# An Antibody Fv on a Bacterial RelE/ParE Toxin: Design Notebook

## The starting design and how it sat

The target was a bacterial RelE/ParE family toxin from a type II toxin-antitoxin system, and the binder was an antibody Fv with a heavy chain (HC) and a light chain (LC). All structures and binding effects described here came from computation; none was measured in a laboratory.

Target sequence: MSSYQFTPQAVEDLFEIWSYIAADDLDAADRVEEAIHTACGFLSDTPLAGRIREDLTALPLRFWIVQPYRNYWIAYHPEKKPLHVIRIIHAARNIPNILR

Starting design: VH: EVQLQESGPSLVKPSQTLSLTCSVTGDSISGSFWSWIRKFPGNKLEYMGYIHRGTLDVYHPSLKSRISITRDTSKNQYYLQLNSVTTEDTATYYCARILRGYWGQGTSVTVSS VL: DIVLTQSPATLSVTPGDSVSLSCRASQSVGTSVHWYQQKSHESPRLLIKYASSPISGIPSRFSGSGSGTDFTLSINSVETEDFGMYFCQQFHSLLLTFGGGTKLEIK

Modelled complex:
């Protein structure tokens, strides 16, 4: 099984991101998806690498900026094994409004 | 060039488990949206589900209790298991990277006593 | 479930005719619709992605249009190689669905 787990909303987030990019460039969509999964694998090994952002949410989440696609953020719960990925968010969106 | 090839039995008895393999070359199955689709007699296509990286699989609601899609990334293969088959499961089964439009050749499966 | 209704179920034509195939969705799917061709004994072939964008290598006689709930695949001057089944497919939701298909056959 995977070293990280997506919530149902994170699965929907990934699907929406992939589909948005793929309308113009299928290979770019795959590269962004791969970068997101690579970041999630890294976070499963290093769960404290992301930053706490109390300015964005009161929830006990950490945030990681996906490299090299810095417009995508991973919001995750660092204490679960497998690692729980809560949301995958485009940085232009209103992040406090998206998080519950 | 991406190629997908289905393999498995062509005849399965009712109540048994149908097990199929998709072998993929030219792309890695570590990505998402690797799927199984079937075509019934009469040309109706049904999306069965896909394997998702990160553990949340998406299955057709009518199959949810009987279907499993798994993968072995070291072999670059993914699998369909459909439990408790009936004659209504007779179809041509395809593996696909559906959102990119890559399909296997299809394998005909008959469920019969 | 998002239901896709294709019409007509069968379309009988002579090569050289121009035709339009309809796909209607039970709710808005934006432009998240693909069109497939499936000839006898072959796998489905993606023709049109995202309602209107042809796949590279697809003959120019194929075109797609529509958004929301009403989608059309047009074939200008049907050739003998075009006979077969045509399916629309939506990916607006994670539960992907197909239309019932239109059979394009020789008159």
């Amino acid at each position: 099984m995977s070293s990280y787990q997506f919530t149902p909303q994170a699965v929907e987030d990934l699907f929406e991101i992939w589909s948005y990019i793929a309308a113009d460039d299928l290979d770019a969509a795959d590269r962004v998806e791969e970068a997101i999964h690579t970041a999630c694998g890294f976070l499963s090994d290093t769960p404290l690498a992301g930053r706490i952002r109390e300015d964005l949410t009161a929830l006990p989440l950490r945030f990681w900026i996906v490299q090299p696609y810095r417009n995508y953020w991973i919001a995750y719960h660092p204490e679960k094994k497998p690692l729980h990925v809560i949301r995958i968010i485009h940085a232009a969106r209103n992040i406090p409004n998206i998080l519950r | 060039e991406v190629q997908l090839q289905e393999s498995g039995p062509s005849l399965v008895k009712p109540s048994q488990t149908l097990s199929l393999t998709c072998s993929v070359t030219g792309d890695s199955i570590s990505g998402s949206f690797w799927s199984w689709i079937r075509k019934f007699p009469g040309n109706k296509l049904e999306y069965m589900g896909y394997i998702h990286r990160g553990t949340l699989d998406v299955y057709h609601p009518s199959l949810k209790s009987r279907i499993s899609i798994t993968r072995d990334t070291s072999k670059n293969q993914y699998y369909l298991q459909l439990n408790s088959v009936t004659t209504e499961d007779t179809a041509t089964y395809y593996c696909a990277r559906i959102l990119r439009g890559y399909w296997g050749q299809g394998t005909s499966v008959t469920v019969s006593s | 479930d998002i239901v896709l209704t294709q019409s007509p179920a069968t379309l009988s034509v002579t090569p050289g005719d121009s035709v339009s195939l309809s796909c209607r969705a039970s709710q808005s799917v934006g432009t998240s619709v693909h069109w497939y061709q499936q000839k006898s004994h072959e796998s489905p072939r993606l023709l049109i992605k995202y309602a209107s964008s042809p796949i590279s290598g697809i003959p120019s006689r194929f075109s797609g249009s529509g958004s929301g709930t009403d989608f059309t695949l047009s074939i200008n001057s049907v050739e003998t190689e075009d006979f077969g089944m045509y399916f629309c497919q939506q990916f607006h939701s994670l539960l992907l669905t197909f239309g019932g298909g239109t059979k394009l056959e020789i008159k």

Numbering runs sequentially along each chain, and a residue written without HC or LC belongs to the target.

The starting Fv sat mainly on the toxin's helices. At the centre was a greasy, aromatic patch, F15 and W18, covered by HC F33 (CDR-H1), HC L99 (CDR-H3) and LC F91 (CDR-L3). LC L94 touched F15 too, along with V11 and E12. Around this patch the surface turned acidic: HC R97 formed a salt bridge with D30, HC R100 bridged D27 and D30 while lying against L26, and HC S32 made an H-bond to E33. CDR-H2 covered another edge, with HC R53 against H37, HC T55 against S2 and HC L56 against V11. On the light-chain side, LC Y50 (CDR-L2) rested on A22 and A23 and made an H-bond to the backbone of S19.

## The CDR-H2 turn and the aromatic patch

Step 1 made the change HC G54P/LC L96Y, in CDR-H2 and CDR-L3. Predicted affinity decreased, and the starting design remained the baseline. Both original residues had been marginal, HC G54 grazing S2, Y4 and Q5 and LC L96 grazing F15. The variant's placement on the toxin was too uncertain for its contacts to be read. Proline is rigid and may have disturbed the loop, but the pair leaves the cause open.

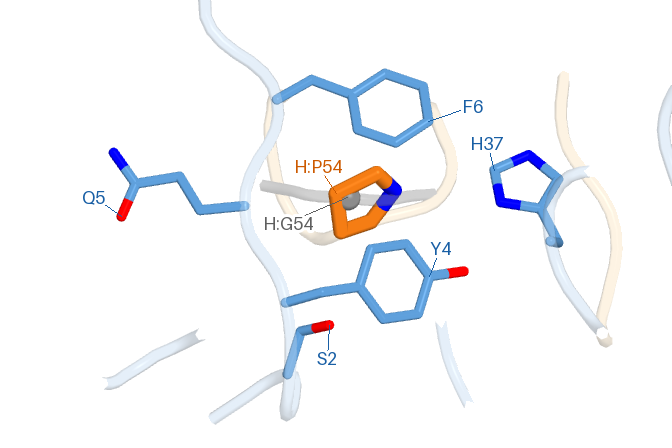
Close-up of HC G54P in CDR-H2, with S2, Y4, Q5, F6 and H37 of the target. Only one of the repeated predictions is pictured each time, with dashes for its possible hydrogen bonds; the text goes by what most predictions agree on, which may be fewer bonds.

Step 2 tried HC L99D/LC F91I, one change in CDR-H3 and one in CDR-L3. Predicted affinity was essentially unchanged, so the baseline stayed. HC L99 had covered F15 and W18; the aspartate kept only W18. LC I91 still met F15, reached W18 as well, and made an H-bond to S19 through its own backbone. Elsewhere, HC H52 came to rest on E33 while HC S32 lost its H-bond there. Gains and losses may simply have cancelled.

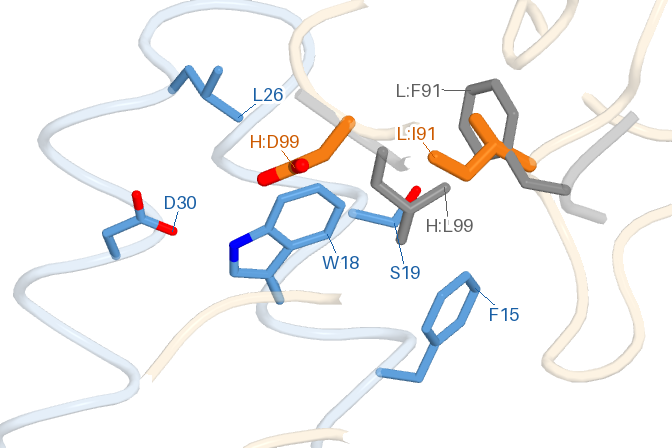
Close-up of HC L99D and LC F91I, with F15, W18, S19, L26 and D30 of the target.

Step 3 combined HC F33W in CDR-H1 with HC G54Y in CDR-H2. This too left predicted binding about level, and the baseline was kept. HC W33 held F15 and W18, added L14 and made an H-bond to E33, while HC Y54 lay against H37. The Fv also shifted on the toxin, and LC L94 lost V11. The contacts do not explain why the larger aromatic surface brought no predicted benefit.

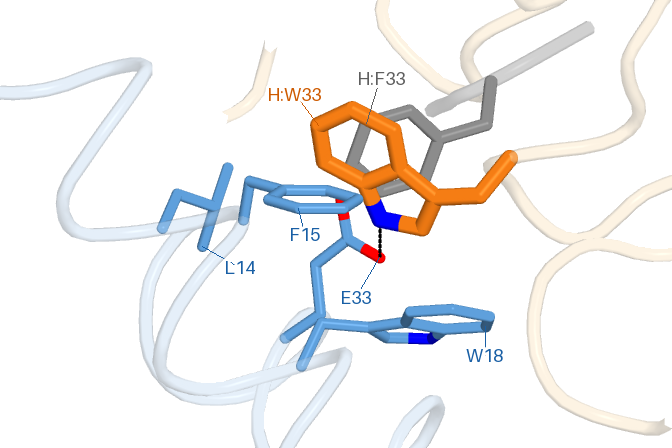
Close-up of HC F33W in CDR-H1, with L14, F15, W18 and E33 of the target.

## Where CDR-H3 and CDR-L3 meet the helix

Step 4 paired HC I98L, in CDR-H3, with LC F91M, in CDR-L3. Predicted affinity increased by a large margin, and the pair became the new baseline. HC I98 had made no steady contact with the toxin, whereas HC L98 settled on W18. LC F91 had touched F15 alone; LC M91 covered F15 and W18. LC Y50 gained a further H-bond to S19, though HC L99 gave up F15. Fuller nonpolar cover over W18 is a plausible reason, but the two changes were never separated.

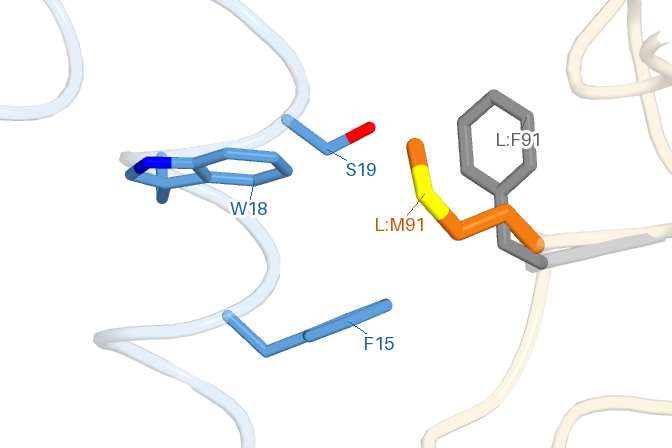
Close-up of LC F91M in CDR-L3, with F15, W18 and S19 of the target.

Step 5 tested LC H92V, alone, in CDR-L3. Predicted binding held steady, with no reason to replace the baseline. LC H92 had no steady contact with the toxin, and LC V92 did little more than graze F15. A position this far from the surface probably has little influence through its side chain.

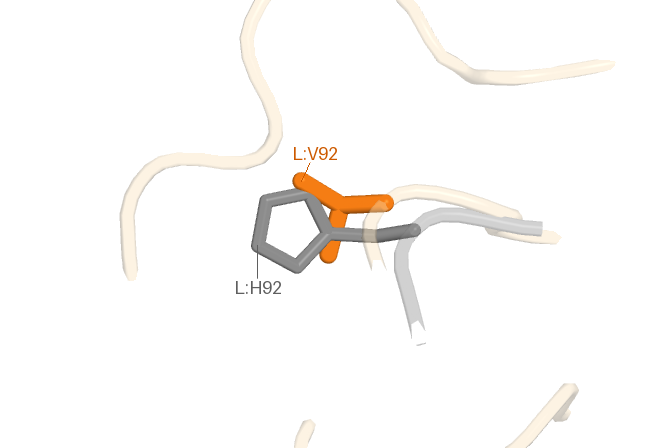
Close-up of LC H92V in CDR-L3, where no target residue is near enough to be drawn.

## The charged side of CDR-H3 and the CDR-L2 tyrosine

Step 6 changed a single CDR-H3 residue, HC R97E. It was predicted to diminish binding severely, and the baseline stood. HC R97 had formed a salt bridge with D30. Glutamate reverses the charge, so it would be expected to repel D30 where arginine attracted it. The variant had no reliably predicted pose, so this rests on the contact that was there before.

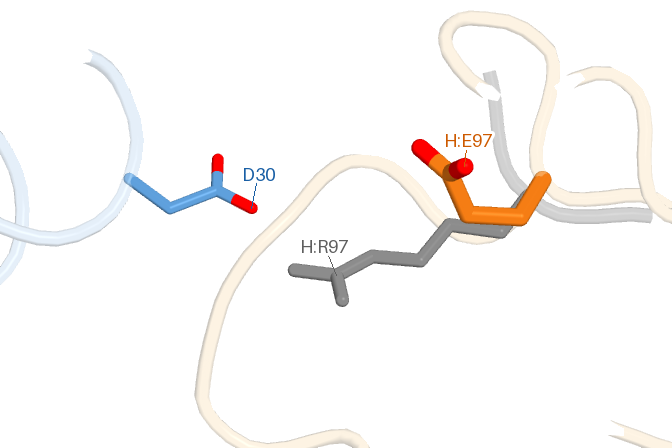
Close-up of HC R97E, the variant laid onto the earlier design's pose, with D30 of the target.

Step 7 brought together HC H52V in CDR-H2 and HC L99K in CDR-H3. Predicted affinity decreased, and the change was not carried forward. HC V52 traded L14 for V11. HC K99 kept W18 and gained a salt bridge with E33, but lost L26. HC R53 also gained a salt bridge, with E34, and HC G54 a backbone H-bond with F6. Against that, HC F33 and HC L98 both came away from W18, and HC R97 lost D30. The new charge pairs perhaps did not repay the loss of nonpolar cover and of the older salt bridge.

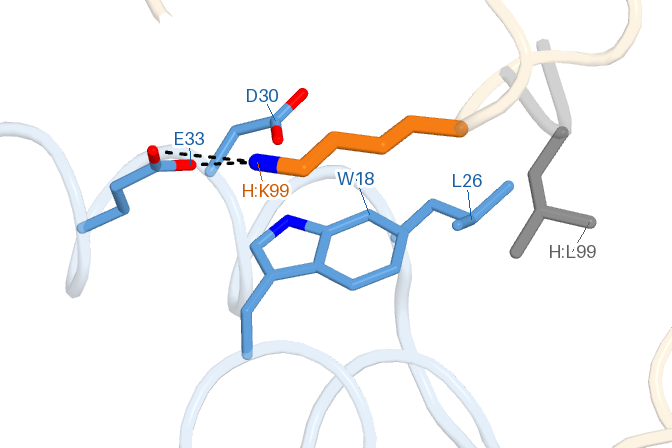
Close-up of HC L99K in CDR-H3, with W18, L26, D30 and E33 of the target.

Step 8 changed two light-chain loops with LC Y50F/LC L96H. Binding was predicted to be weaker, and the baseline was retained. LC F50 still rested on A22 and A23, but the H-bonds from LC Y50 to S19, including the one to its backbone, were gone. LC H96 made firmer contact with F15 than leucine had. Phenylalanine is tyrosine without the hydroxyl, so the lost polar contact is a likely contributor, though LC L96H changed alongside it.

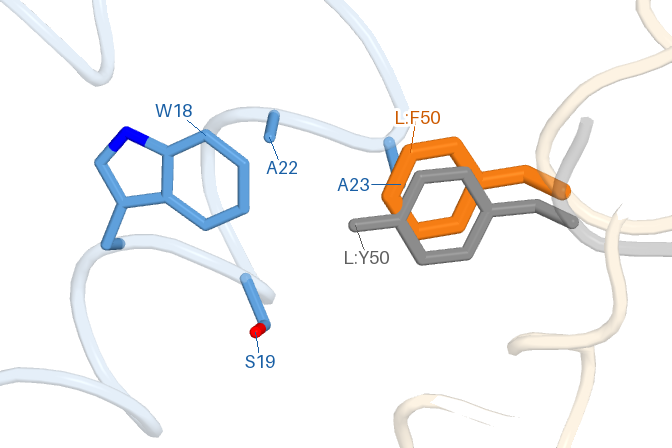
Close-up of LC Y50F in CDR-L2, with W18, S19, A22 and A23 of the target.

Step 9 joined HC S32D in CDR-H1 to HC R100V in CDR-H3. Predicted affinity decreased sharply, leaving the baseline in place. HC S32 had only grazed E33 in this baseline, while HC R100 lay on L26 and formed salt bridges with D27 and D30. No dependable pose emerged for the variant. Valine cannot pair with acids, and an added aspartate would face an already acidic surface; both may have contributed.

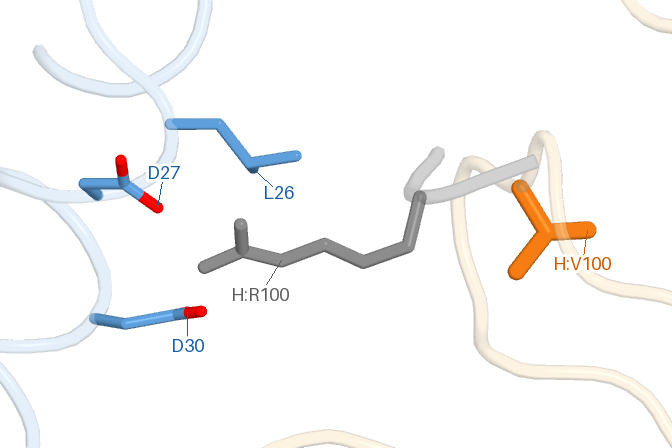
Close-up of HC R100V, the variant laid onto the earlier design's pose, with L26, D27 and D30 of the target.

## CDR-L2 beside the alanines

Step 10 made the change HC R53K/LC Y50G. Predicted affinity decreased, and the baseline did not move. In CDR-H2, HC K53 kept H37 and added a salt bridge with E34. In CDR-L2, LC G50 merely brushed A23, losing A22 and the H-bonds to S19. LC M91 made a backbone H-bond to S19 and LC L96 settled on F15. Since lysine kept its footing, the missing tyrosine side chain is the likelier cause, though not an isolated one.

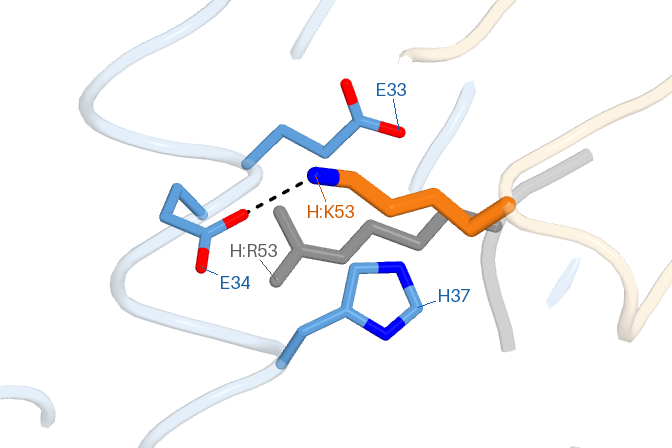
Close-up of HC R53K in CDR-H2, with E33, E34 and H37 of the target.

Step 11 combined HC L98R in CDR-H3 with LC Y50Q in CDR-L2. The pair was predicted to diminish binding greatly, so it was set aside. HC R98 left W18 for a salt bridge with E33, and LC Q50 kept only a slight touch on A22. The Fv shifted: HC F33 moved from F15 and W18 to E34 and H37, HC S32 made a backbone H-bond to E34, and HC R53 lost H37. Swapping a nonpolar residue for a charged one beside W18 may have helped to dislodge the central packing.

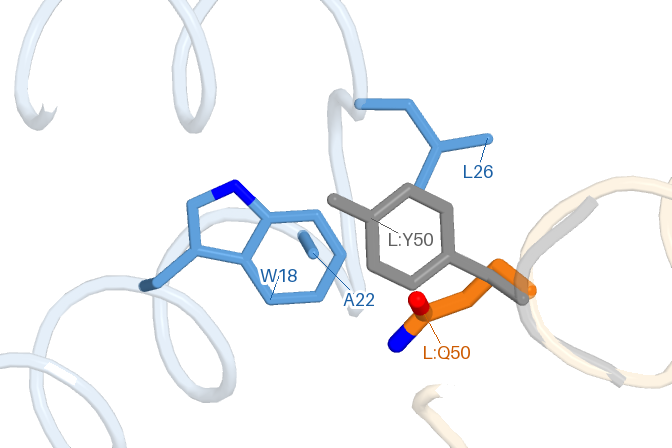
Close-up of LC Y50Q, the old binder laid onto the new pose, with W18, A22 and L26 of the target.

## CDR-H2 over the nonpolar edge

Step 12 altered one CDR-H2 residue, HC L56I. Predicted affinity increased, and this became the new baseline. HC L56 had rested on V11; HC I56 kept that contact and added F6. Isoleucine is just as nonpolar but branches differently, which may have suited this spot better.

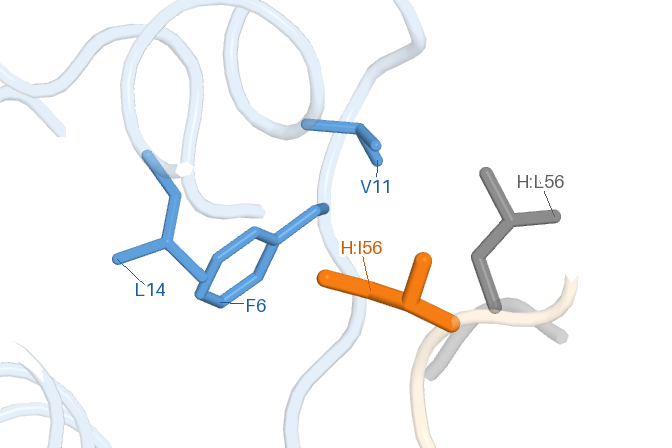
Close-up of HC L56I in CDR-H2, with F6, V11 and L14 of the target.

Step 13 put HC H52M in CDR-H2 together with LC L94I in CDR-L3. The combination was predicted to boost binding, and it was carried forward as the baseline. HC H52 had contacted E33 and H37, with H-bonds to both; HC M52 lay on L14 instead. LC I94 kept E12 and F15 but lost V11. HC S32 regained an H-bond to E33, while HC R53 lost its salt bridge there and HC T55 lost Y4. With so much exchanged, the contacts do not show which change mattered.

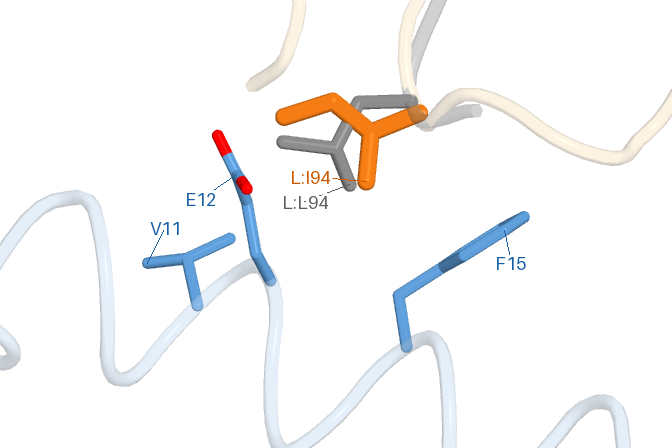
Close-up of LC L94I in CDR-L3, with V11, E12 and F15 of the target.

Step 14 tried LC Y50H/LC I94F. Predicted affinity decreased, and the baseline was unchanged. LC F94 held the same neighbours as isoleucine, E12 and F15, and LC L96 gained F15. LC H50, however, kept only A23, losing A22 and the H-bonds to S19. That loss is the clearest candidate, although the changes came as a pair.

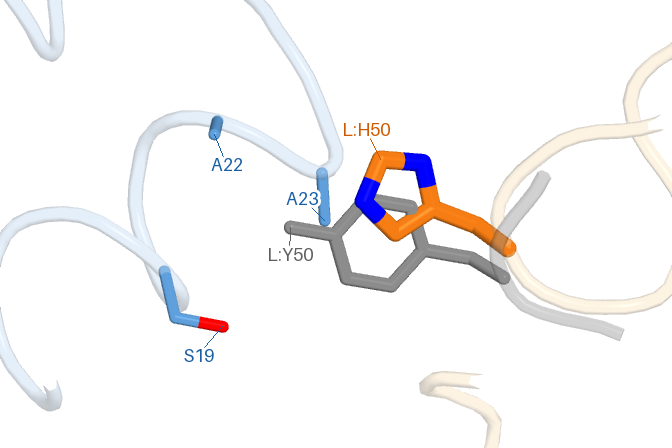
Close-up of LC Y50H in CDR-L2, with S19, A22 and A23 of the target.

## CDR-H1 and the acidic edge

Step 15 made one CDR-H1 change, HC F33Y. Predicted binding was about the same, so the baseline was not replaced. HC Y33 stayed on F15 and W18, just as phenylalanine had, and LC L96 picked up F15. The aromatic ring was preserved, which fits the flat result.

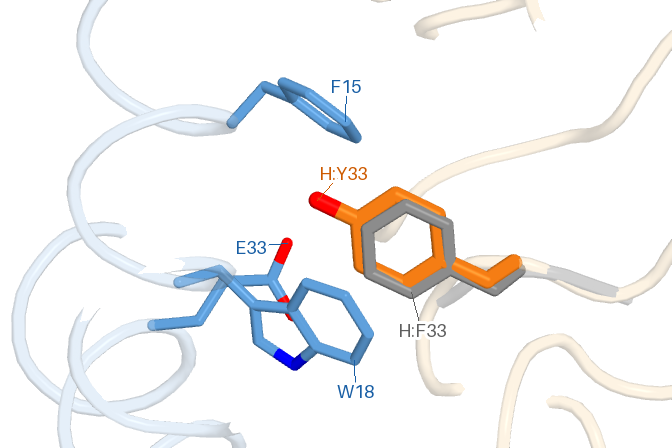
Close-up of HC F33Y in CDR-H1, with F15, W18 and E33 of the target.

Step 16 paired HC S32F in CDR-H1 with HC R97G in CDR-H3. Predicted affinity decreased, and the baseline was kept. HC F32 gave up the H-bond to E33 and lay against D30, while HC G97 had no steady contact in place of arginine's salt bridge with D30. HC R53 gained a salt bridge with E33, evidently not enough to compensate. Loss of the positive charge facing D30 is a reasonable partial explanation.

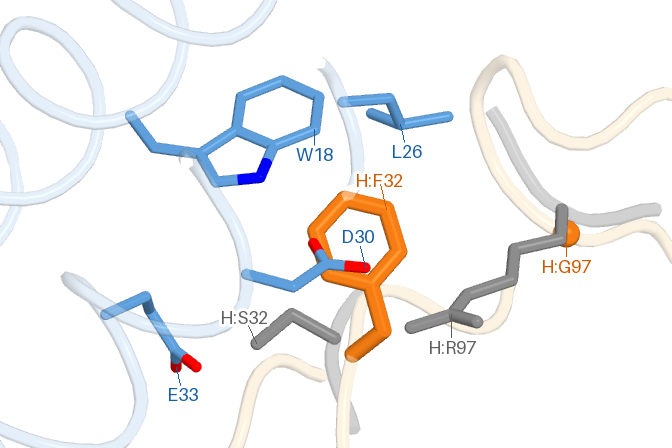
Close-up of HC S32F and HC R97G, with W18, L26, D30 and E33 of the target.

The best design overall was therefore the baseline set at step 13, carrying HC H52M, HC L56I, HC I98L, LC F91M and LC L94I. Its predicted affinity was far above that of the start.

Final design: VH: EVQLQESGPSLVKPSQTLSLTCSVTGDSISGSFWSWIRKFPGNKLEYMGYIMRGTIDVYHPSLKSRISITRDTSKNQYYLQLNSVTTEDTATYYCARLLRGYWGQGTSVTVSS VL: DIVLTQSPATLSVTPGDSVSLSCRASQSVGTSVHWYQQKSHESPRLLIKYASSPISGIPSRFSGSGSGTDFTLSINSVETEDFGMYFCQQMHSILLTFGGGTKLEIK

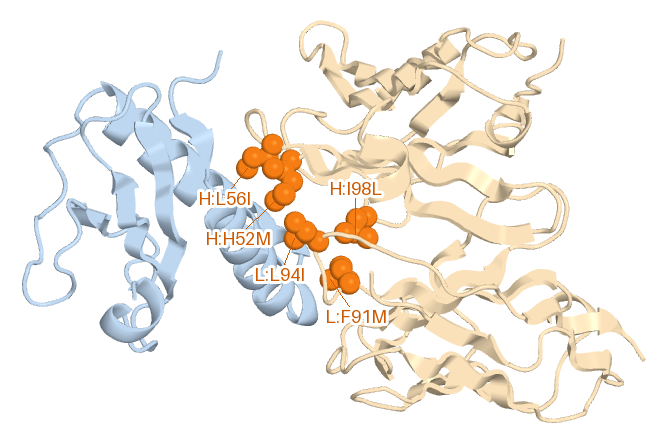
The whole final complex, target pale blue and binder pale orange, with the side chains that differ from the start as orange spheres.

## What this target wants from a binder

The predictions favor nonpolar cover over F15 and W18, ringed by positive charge. At HC 33 an aromatic residue served: tyrosine matched phenylalanine, and tryptophan, tested with a partner, brought no gain. Leucine at HC 98 and methionine at LC 91 arrived together in a strongly favored pair, so their shares are unknown. Arginine at HC 98 appeared only in a poor pair.

Facing D27 and D30, arginine is favored at HC 97 and HC 100. The case is firmest at HC 97, where glutamate alone was very costly; valine at HC 100 was tested only beside another change.

LC 50 favors tyrosine, which can both rest on the alanines and H-bond to S19. Phenylalanine, glycine, glutamine and histidine all lost those H-bonds and all fared worse, though each had a partner change.

In CDR-H2, isoleucine at HC 56 is favored over V11 and F6 on its own evidence. Methionine at HC 52 and isoleucine at LC 94 are supported only as a pair. What to avoid is negative charge facing the acidic helix, and the loss of nonpolar cover on W18 in exchange for a new salt bridge. LC 92, out of reach of the toxin, offers little to gain.